# Nanobody variants against celery non-specific lipid-transfer protein 2

The target is non-specific lipid-transfer protein 2 from Apium graveolens var. rapaceum.

Target sequence: ATCSAVQLSPCLAAITKNTPPSAACCNKLKEQKPCLCGYLKDPNLKNYVNSPGARKTASSCGVALKC

Starting nanobody, numbered sequentially along the chain: QVQLQESGGGLVAAGGSLRLSCAASGNNFIIIDDGWYRQAPGKERELVASIDIGGNTNYADSVKGRFTISRDNAKNTVYLAMASLKPEDTAVYYCAAEVILYSHGGHYFDFPKDYWGQGTQVTVSS

Modelled complex:
């Protein structure tokens, strides 16, 4: 799959505003699963992907957010 | 940068309808929440309706059942369908969006920032 953090845009409300993730968000997290470790290591993205909101969002979608 | 442009305002008789549009333009941005605010003379600006990128909506109690917010993600445009308009709906209506700018091919996301349109006047005559 093509890795781009922009593809996680459907999740950005859930991540930043603590709202429930949409089906579109969860589908994108599953599609981007091979890319997530790279996003977590990127110092310019970590404020979004290594946050309490991101961990809650991933948990709600059944996706492990780890390296 | 992102610019928001409202349209669709005007004068309408009580009981009538209007549809406001707000088109967002710019490069490399993601709108995570947007909506409509209004300000009547001598009053504070108030939220009318909002919709986030996940489709969650909120409405002021005063407009529930009469106004509907929607988005066209392909056009980066948010709409407010206003029905059963009343003289107390008279105000300047502002589009506002919470936006994340990105750069470096999507490897850098800035903190969310609020952008506002110029406002469009809605006047409901009795």
């Amino acid at each position: 799959a093509t890795c781009s953090a922009v593809q996680l845009s459907p999740c950005l409300a859930a991540i930043t505003k603590n709202t429930p993730p949409s089906a579109a968000c969860c589908n994108k997290l599953k599609e981007q699963k091979p890319c997530l470790c790279g996003y977590l290591k990127d110092p310019n993205l970590k404020n979004y992907v290594n946050s309490p909101g991101a961990r809650k969002t991933a948990s709600s979608c059944g996706v492990a957010l780890k390296c | 940068q992102v610019q928001l442009q409202e349209s669709g305002g005007g004068l309408v008789a009580a009981g009538g309808s209007l549809r406001l549009s707000c088109a967002a333009s710019g490069n490399n941005f993601i709108i995570i929440d947007d909506g409509w605010y209004r300000q009547a003379p001598g009053k504070e600006r108030e939220l009318v309706a909002s919709i986030d990128i996940g489709g969650n909506t909120n409405y002021a109690d005063s407009v529930k059942g009469r106004f509907t917010i929607s988005r066209d993600n392909a056009k980066n445009t948010v709409y407010l369908a206003m029905a059963s308009l009343k003289p107390e709906d008279t105000a300047v209506y502002y589009c506002a969006a919470e936006v994340i700018l990105y750069s470096h091919g999507g490897h850098y996301f800035d903190f969310p920032k609020d952008y506002w349109g110029q406002g469009t006047q809605v006047t409901v005559s009795s």

All structures and binding effects described here are computed, and however plausible they seem, none has been measured.

## CDR1 and the glycines of CDR3

Is the Asp33Leu variant, with a change in the binder's CDR1, predicted to gain or lose affinity for the target?

Result: It loses a great deal of predicted affinity. Asp33 rests against the target's Lys17 and forms a salt bridge with it, whereas the leucine variant cannot be placed reliably on the target. Leucine has no charge to pair with a lysine, which probably accounts for the loss. The starting design remains the template, meaning the best design so far, on which each variant is built and against which it is judged.

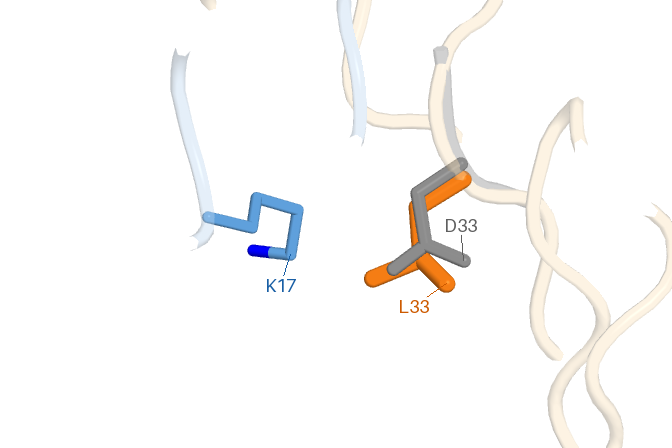
Asp33Leu beside the target's Lys17, with the old side chain in gray, the new one in orange and target residues in blue. Each close-up shows one of several predicted models, with close polar atoms joined by dashes; the text goes by what most predictions agree on, which may be fewer bonds.

Is Gly105Leu, in CDR3, expected to be deleterious to binding?

Result: Yes, the prediction is that it is deleterious. Gly105 only grazes the target's Ser4, and the variant yields no trustworthy model of the complex. So slight a contact explains little, though the loop may need a backbone shape that glycine adopts more easily than leucine. The template keeps Gly105.

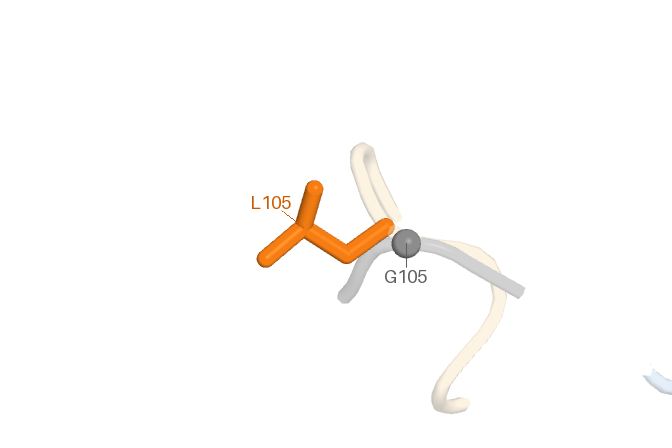
Gly105Leu, with no target residue near enough to be drawn.

Which label fits the predicted effect of Gly106Ile, next along CDR3: beneficial, detrimental or neutral?

Result: Detrimental, and strongly so. Gly106 lies in faint contact with the target's Ala5, Val6 and Leu45, and with isoleucine there, no dependable binding arrangement emerges. Although these neighbors are hydrophobic, there may be no room for a branched side chain where the loop passes so close. The change is dropped.

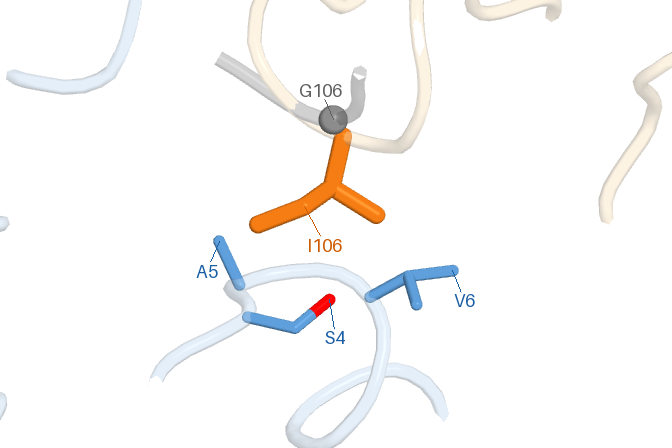
Gly106Ile near the target's Ser4, Ala5 and Val6.

Does the Asp33Glu variant gain or lose affinity in the model?

Result: It gains modelled affinity. Glu33 makes the same packing contact and salt bridge with the target's Lys17 as aspartate does, so the contacts alone do not explain the gain. The extra methylene may let the carboxylate meet the lysine at a better distance or angle. Together with the leucine result, this suggests that the position needs a negative charge. Glu33 enters the template.

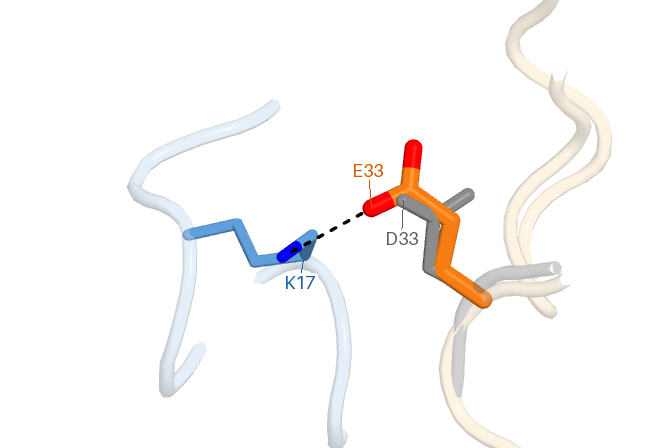
Asp33Glu beside the target's Lys17.

## The helical face of the target

Is the combination of Ile30Gly in CDR1 with His107Gln and Phe109Ala in CDR3 predicted to be deleterious to binding?

Result: Yes, it is predicted to be severely deleterious. In the template, Ile30 packs against the target's Ser9 and Leu12, His107 hydrogen-bonds to its Asp42, and Phe109 covers its Ala5, Val6, Leu12, Leu45 and Tyr48. The variant has no reliable placement. Stripping two large hydrophobic side chains from a largely nonpolar surface is a likely cause, but the three changes cannot be judged separately. None is kept.

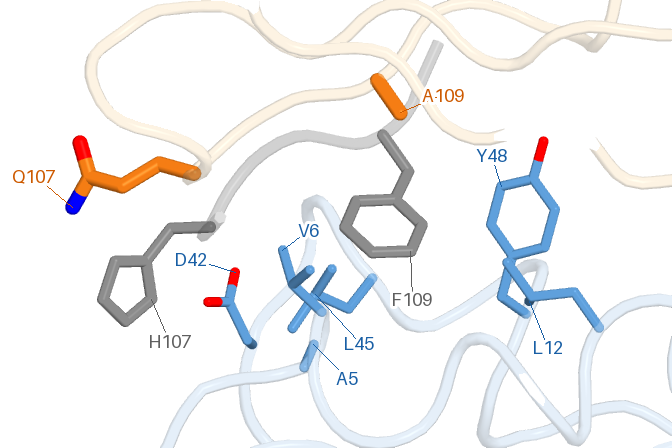
Phe109Ala and His107Gln, with the variant overlaid on the template's pose, among the target's Ala5, Val6, Leu12, Asp42, Leu45 and Tyr48.

Is the computed effect of Ile53Gln, in CDR2, beneficial, detrimental or neutral?

Result: Detrimental. Ile53 packs against the target's Ser9, Pro10 and Ala13. Gln53 still packs on the last two and hydrogen-bonds to the target backbone at Ser9, Leu12 and Ala13, while the binder's Ile32 gains contact with Ala13. The added contacts do not explain a decline. Perhaps, in this setting, the new bonds fail to repay the cost of taking a polar amide out of water. The template keeps Ile53.

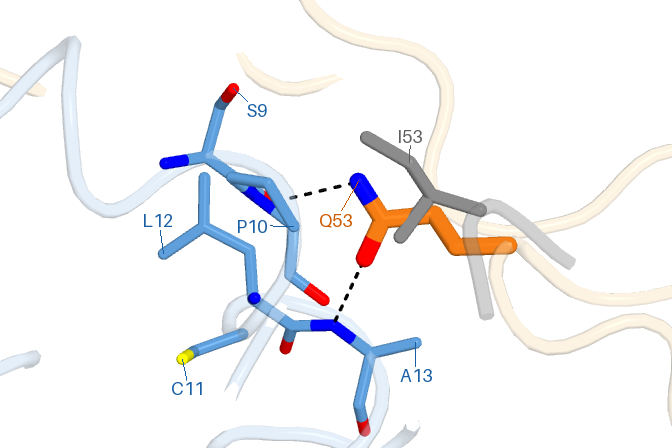
Ile53Gln against the target's Ser9, Pro10, Cys11, Leu12 and Ala13.

Should the Pro112Ile variant, changed late in CDR3, be expected to gain or lose affinity?

Result: It is expected to lose affinity heavily. Pro112 only brushes the target's Tyr48, yet replacing it leaves the binding arrangement uncertain. Proline restricts the backbone, so its role may be to hold CDR3 in shape. The template is unchanged.

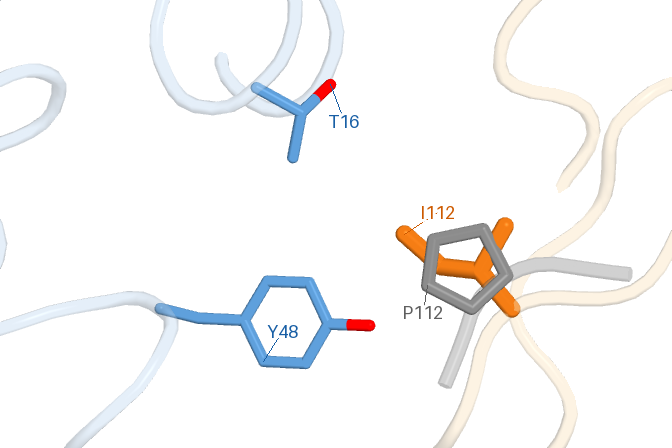
Pro112Ile, with the variant overlaid on the template's pose, near the target's Thr16 and Tyr48.

Is making Ile53Gln, Tyr108Arg and Phe109Leu together deleterious to predicted binding?

Result: No, the set is predicted to be advantageous. Gln53 hydrogen-bonds to the target backbone at Ser9 and Ala13 and packs on Pro10 and Ala13, and the binder's Ile32 again reaches Ala13. Arg108 lies against the target's Asn44, as tyrosine did. Leu109 gives up the target's Val6 but retains Ala5, Leu12, Leu45 and Tyr48, and the binder's Gly106 now forms backbone-to-backbone hydrogen bonds with Ala5 and Val6.

The smaller leucine may let the loop settle closer. Since Ile53Gln is unfavorable alone, the gain presumably depends on one or both CDR3 changes, but this variant cannot divide the credit. All three enter the template.

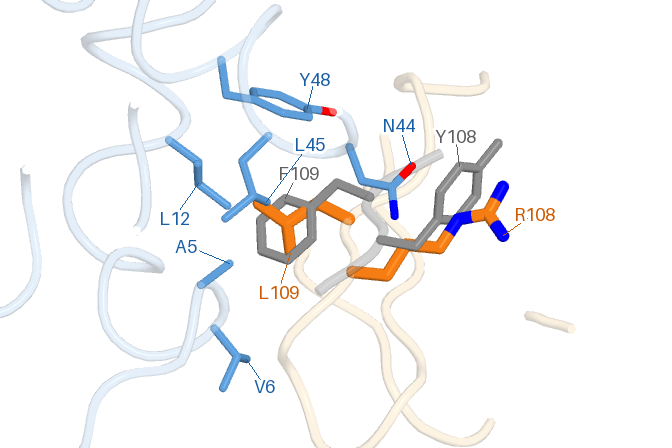
Phe109Leu and Tyr108Arg among the target's Ala5, Val6, Leu12, Asn44, Leu45 and Tyr48.

## Contacts around the target's Tyr48 and Lys17

On this template, which label does the model give Pro112Ile: beneficial, detrimental or neutral?

Result: Detrimental, by a wide margin. Ile112 grazes the target's Thr16, where proline grazed Tyr48. The binder's Ile100 stops packing on Tyr48, and the backbone of its Asp110 loses a hydrogen bond to the same residue. Gln53 gains a bond to the target's Leu12 backbone, evidently too little to compensate. Losses elsewhere in the loop support the idea that proline positions its neighbors. Pro112 stays.

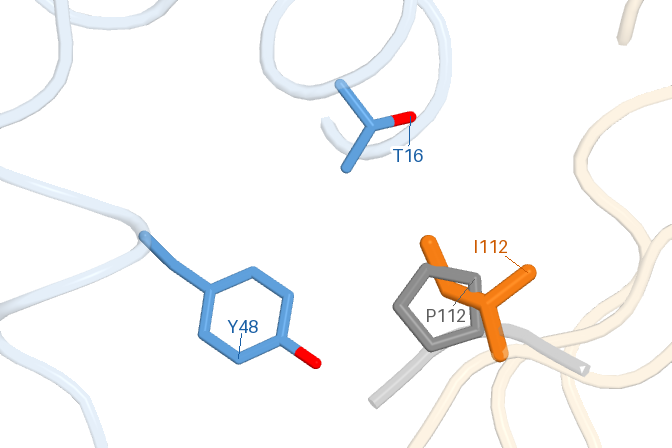
Pro112Ile near the target's Thr16 and Tyr48.

Is a variant carrying Asp52Glu in CDR2 with Leu109Phe and Asp110Ser in CDR3 predicted to gain or lose affinity?

Result: Its predicted affinity falls sharply. Glu52, like aspartate, hardly reaches the target's Thr19, and Ser110 preserves the backbone hydrogen bond to the target's Tyr48. Phe109 picks up the target's Val6 but loses Leu12. The binder's Gly106 loses its backbone bonds to Ala5 and Val6, and its His107 no longer packs against the target's Ser4. These losses cast suspicion on the bulkier ring at 109, although the other changes may contribute. The set is discarded.

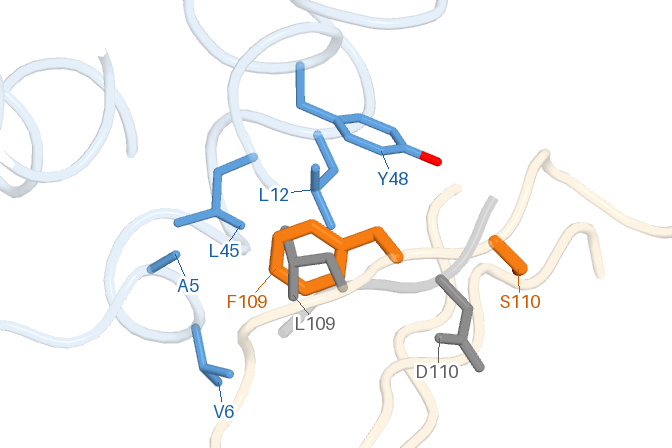
Leu109Phe and Asp110Ser with the target's Ala5, Val6, Leu12, Leu45 and Tyr48.

Is Asp52Tyr deleterious to binding in the model?

Result: No, its modelled effect is about neutral. Asp52 makes only marginal contact with the target's Thr19, whereas tyrosine packs against both Thr19 and Lys17. The binder's Ile32 also gains contact with Lys17, but Glu33 loses its packing there. The large ring seems to trade one contact for others with no net benefit, and the template keeps Asp52.

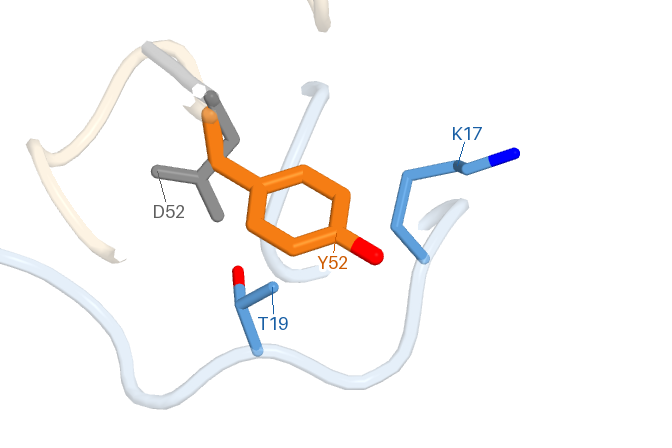
Asp52Tyr beside the target's Lys17 and Thr19.

Would you label the predicted effect of Asp110Phe beneficial, detrimental or neutral?

Result: Detrimental. Both residues hydrogen-bond to the target's Tyr48 through their backbone, so the contacts offer no explanation. Phenylalanine finds no new partner and may leave a hydrophobic ring exposed where aspartate is comfortable in water. The change is not kept.

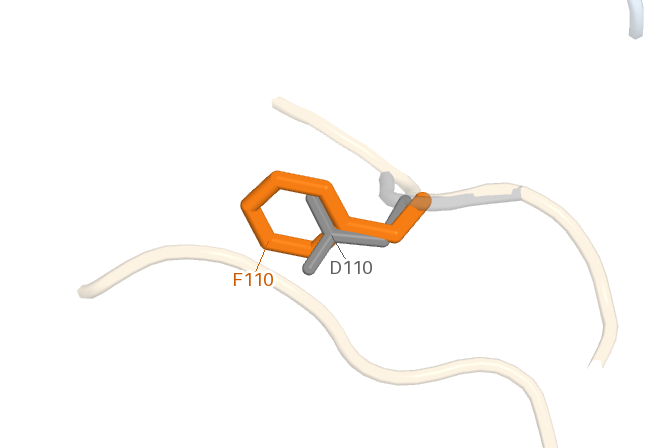
Asp110Phe, with no target residue within drawing range.

Does the Asp52Val variant gain or lose computed affinity?

Result: It gains computed affinity. Valine exchanges aspartate's faint contact with the target's Thr19 for packing against Lys17. A lysine offers a nonpolar stem as well as a charged tip, and valine may be compact enough to use that stem without displacing Glu33, as tyrosine appears to do. Val52 joins the template.

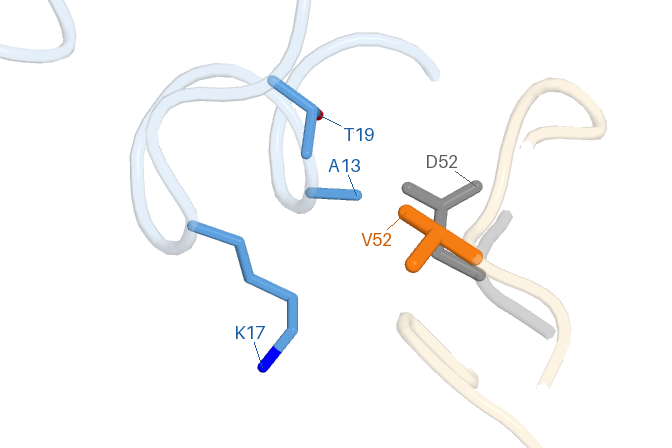
Asp52Val among the target's Ala13, Lys17 and Thr19.

## The CDR3 loop

With Val52 in place, is Pro112Ile expected to be deleterious to binding?

Result: Yes, the expected penalty is large. Isoleucine lightly touches the target's Thr16 as well as Tyr48, but the packing of Ile100 and the backbone hydrogen bond of Asp110, both from the binder to Tyr48, disappear again. The recurring loss points to a need within CDR3 that the change in CDR2 does not relieve. The template keeps its proline.

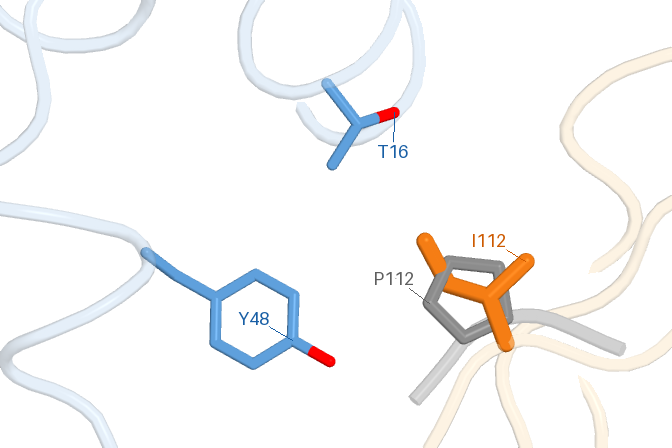
Pro112Ile in the Val52 template, near the target's Thr16 and Tyr48.

Which label suits the prediction for Phe111Pro: beneficial, detrimental or neutral?

Result: Neutral, or nearly so. Phenylalanine and proline both just skim the target's Tyr48. The aromatic ring apparently contributes little, and the backbone here seems to tolerate proline's constraint. With no clear gain, the template retains Phe111.

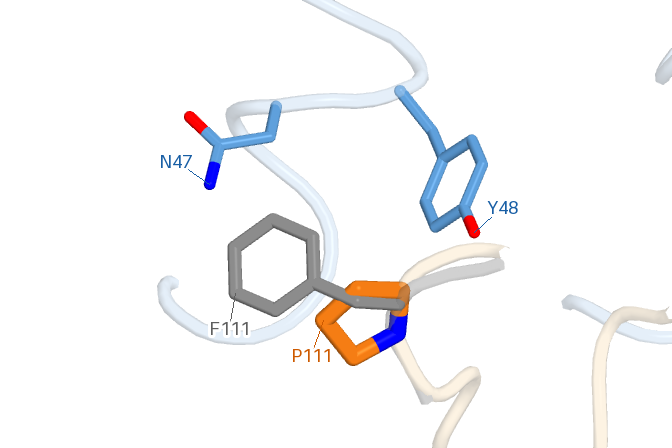
Phe111Pro near the target's Asn47 and Tyr48.

Is the Leu109Phe variant predicted to gain or lose affinity?

Result: It loses much of its predicted affinity. Leu109 packs against the target's Ala5, Leu12, Leu45 and Tyr48, and its backbone hydrogen-bonds to Asn44. Phenylalanine adds Val6 but loses Leu45 and the Asn44 bond. Once more, the binder's Gly106 loses its backbone bonds to Ala5 and Val6, and its His107 leaves the target's Ser4. Because the change is made alone, it shows that leucine is preferred in this template, probably because the larger ring keeps the loop from lying close to the target. Leu109 stays.

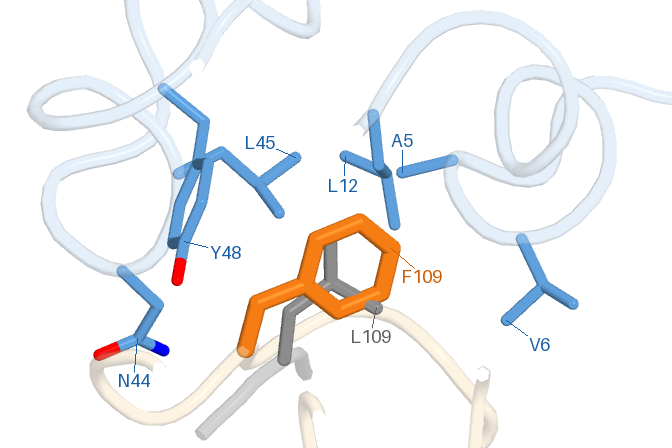
Leu109Phe among the target's Ala5, Val6, Leu12, Asn44, Leu45 and Tyr48.

## The whole interface

The best design overall carries Asp33Glu, Asp52Val, Ile53Gln, Tyr108Arg and Phe109Leu. It is predicted to bind far better than the starting nanobody, and its interface is modelled with confidence.

Final sequence: QVQLQESGGGLVAAGGSLRLSCAASGNNFIIIEDGWYRQAPGKERELVASIVQGGNTNYADSVKGRFTISRDNAKNTVYLAMASLKPEDTAVYYCAAEVILYSHGGHRLDFPKDYWGQGTQVTVSS

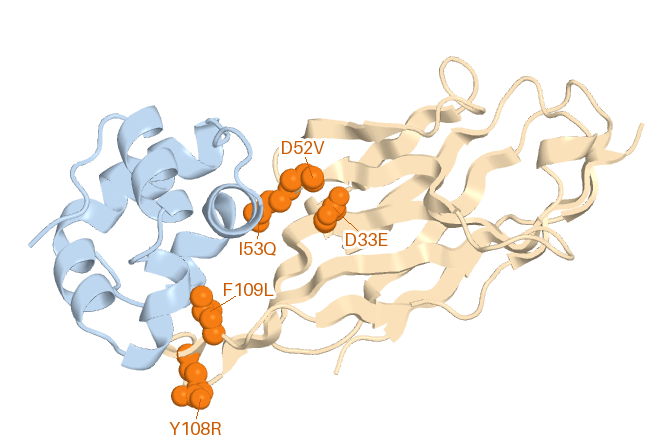
The final complex, with the target in pale blue, the binder in pale orange and the side chains that differ from the start as orange spheres.

The predictions favor a binder that covers the target's nonpolar patch of Ala5, Val6, Leu12, Leu45 and Tyr48 with well-fitted hydrophobic side chains. Leucine suits binder position 109 better than phenylalanine, with Ile30, Ile32, Ile100 and Tyr102 supplying further packing. At the target's Lys17, they favor acidic partners, Glu33 alongside Glu98, and a compact nonpolar residue such as valine at 52. Gln53 bonds to the target's helix backbone, but it and Arg108 are supported only as part of a set with Leu109.

The predictions also favor preserving the shape of CDR3, with glycine at 105 and 106 and proline at 112, so that the loop's backbone can bond to the target's Ala5, Val6, Asn44 and Tyr48. They argue against removing the charge at 33, adding bulk at the glycines or at 109, and placing a hydrophobic ring at 110.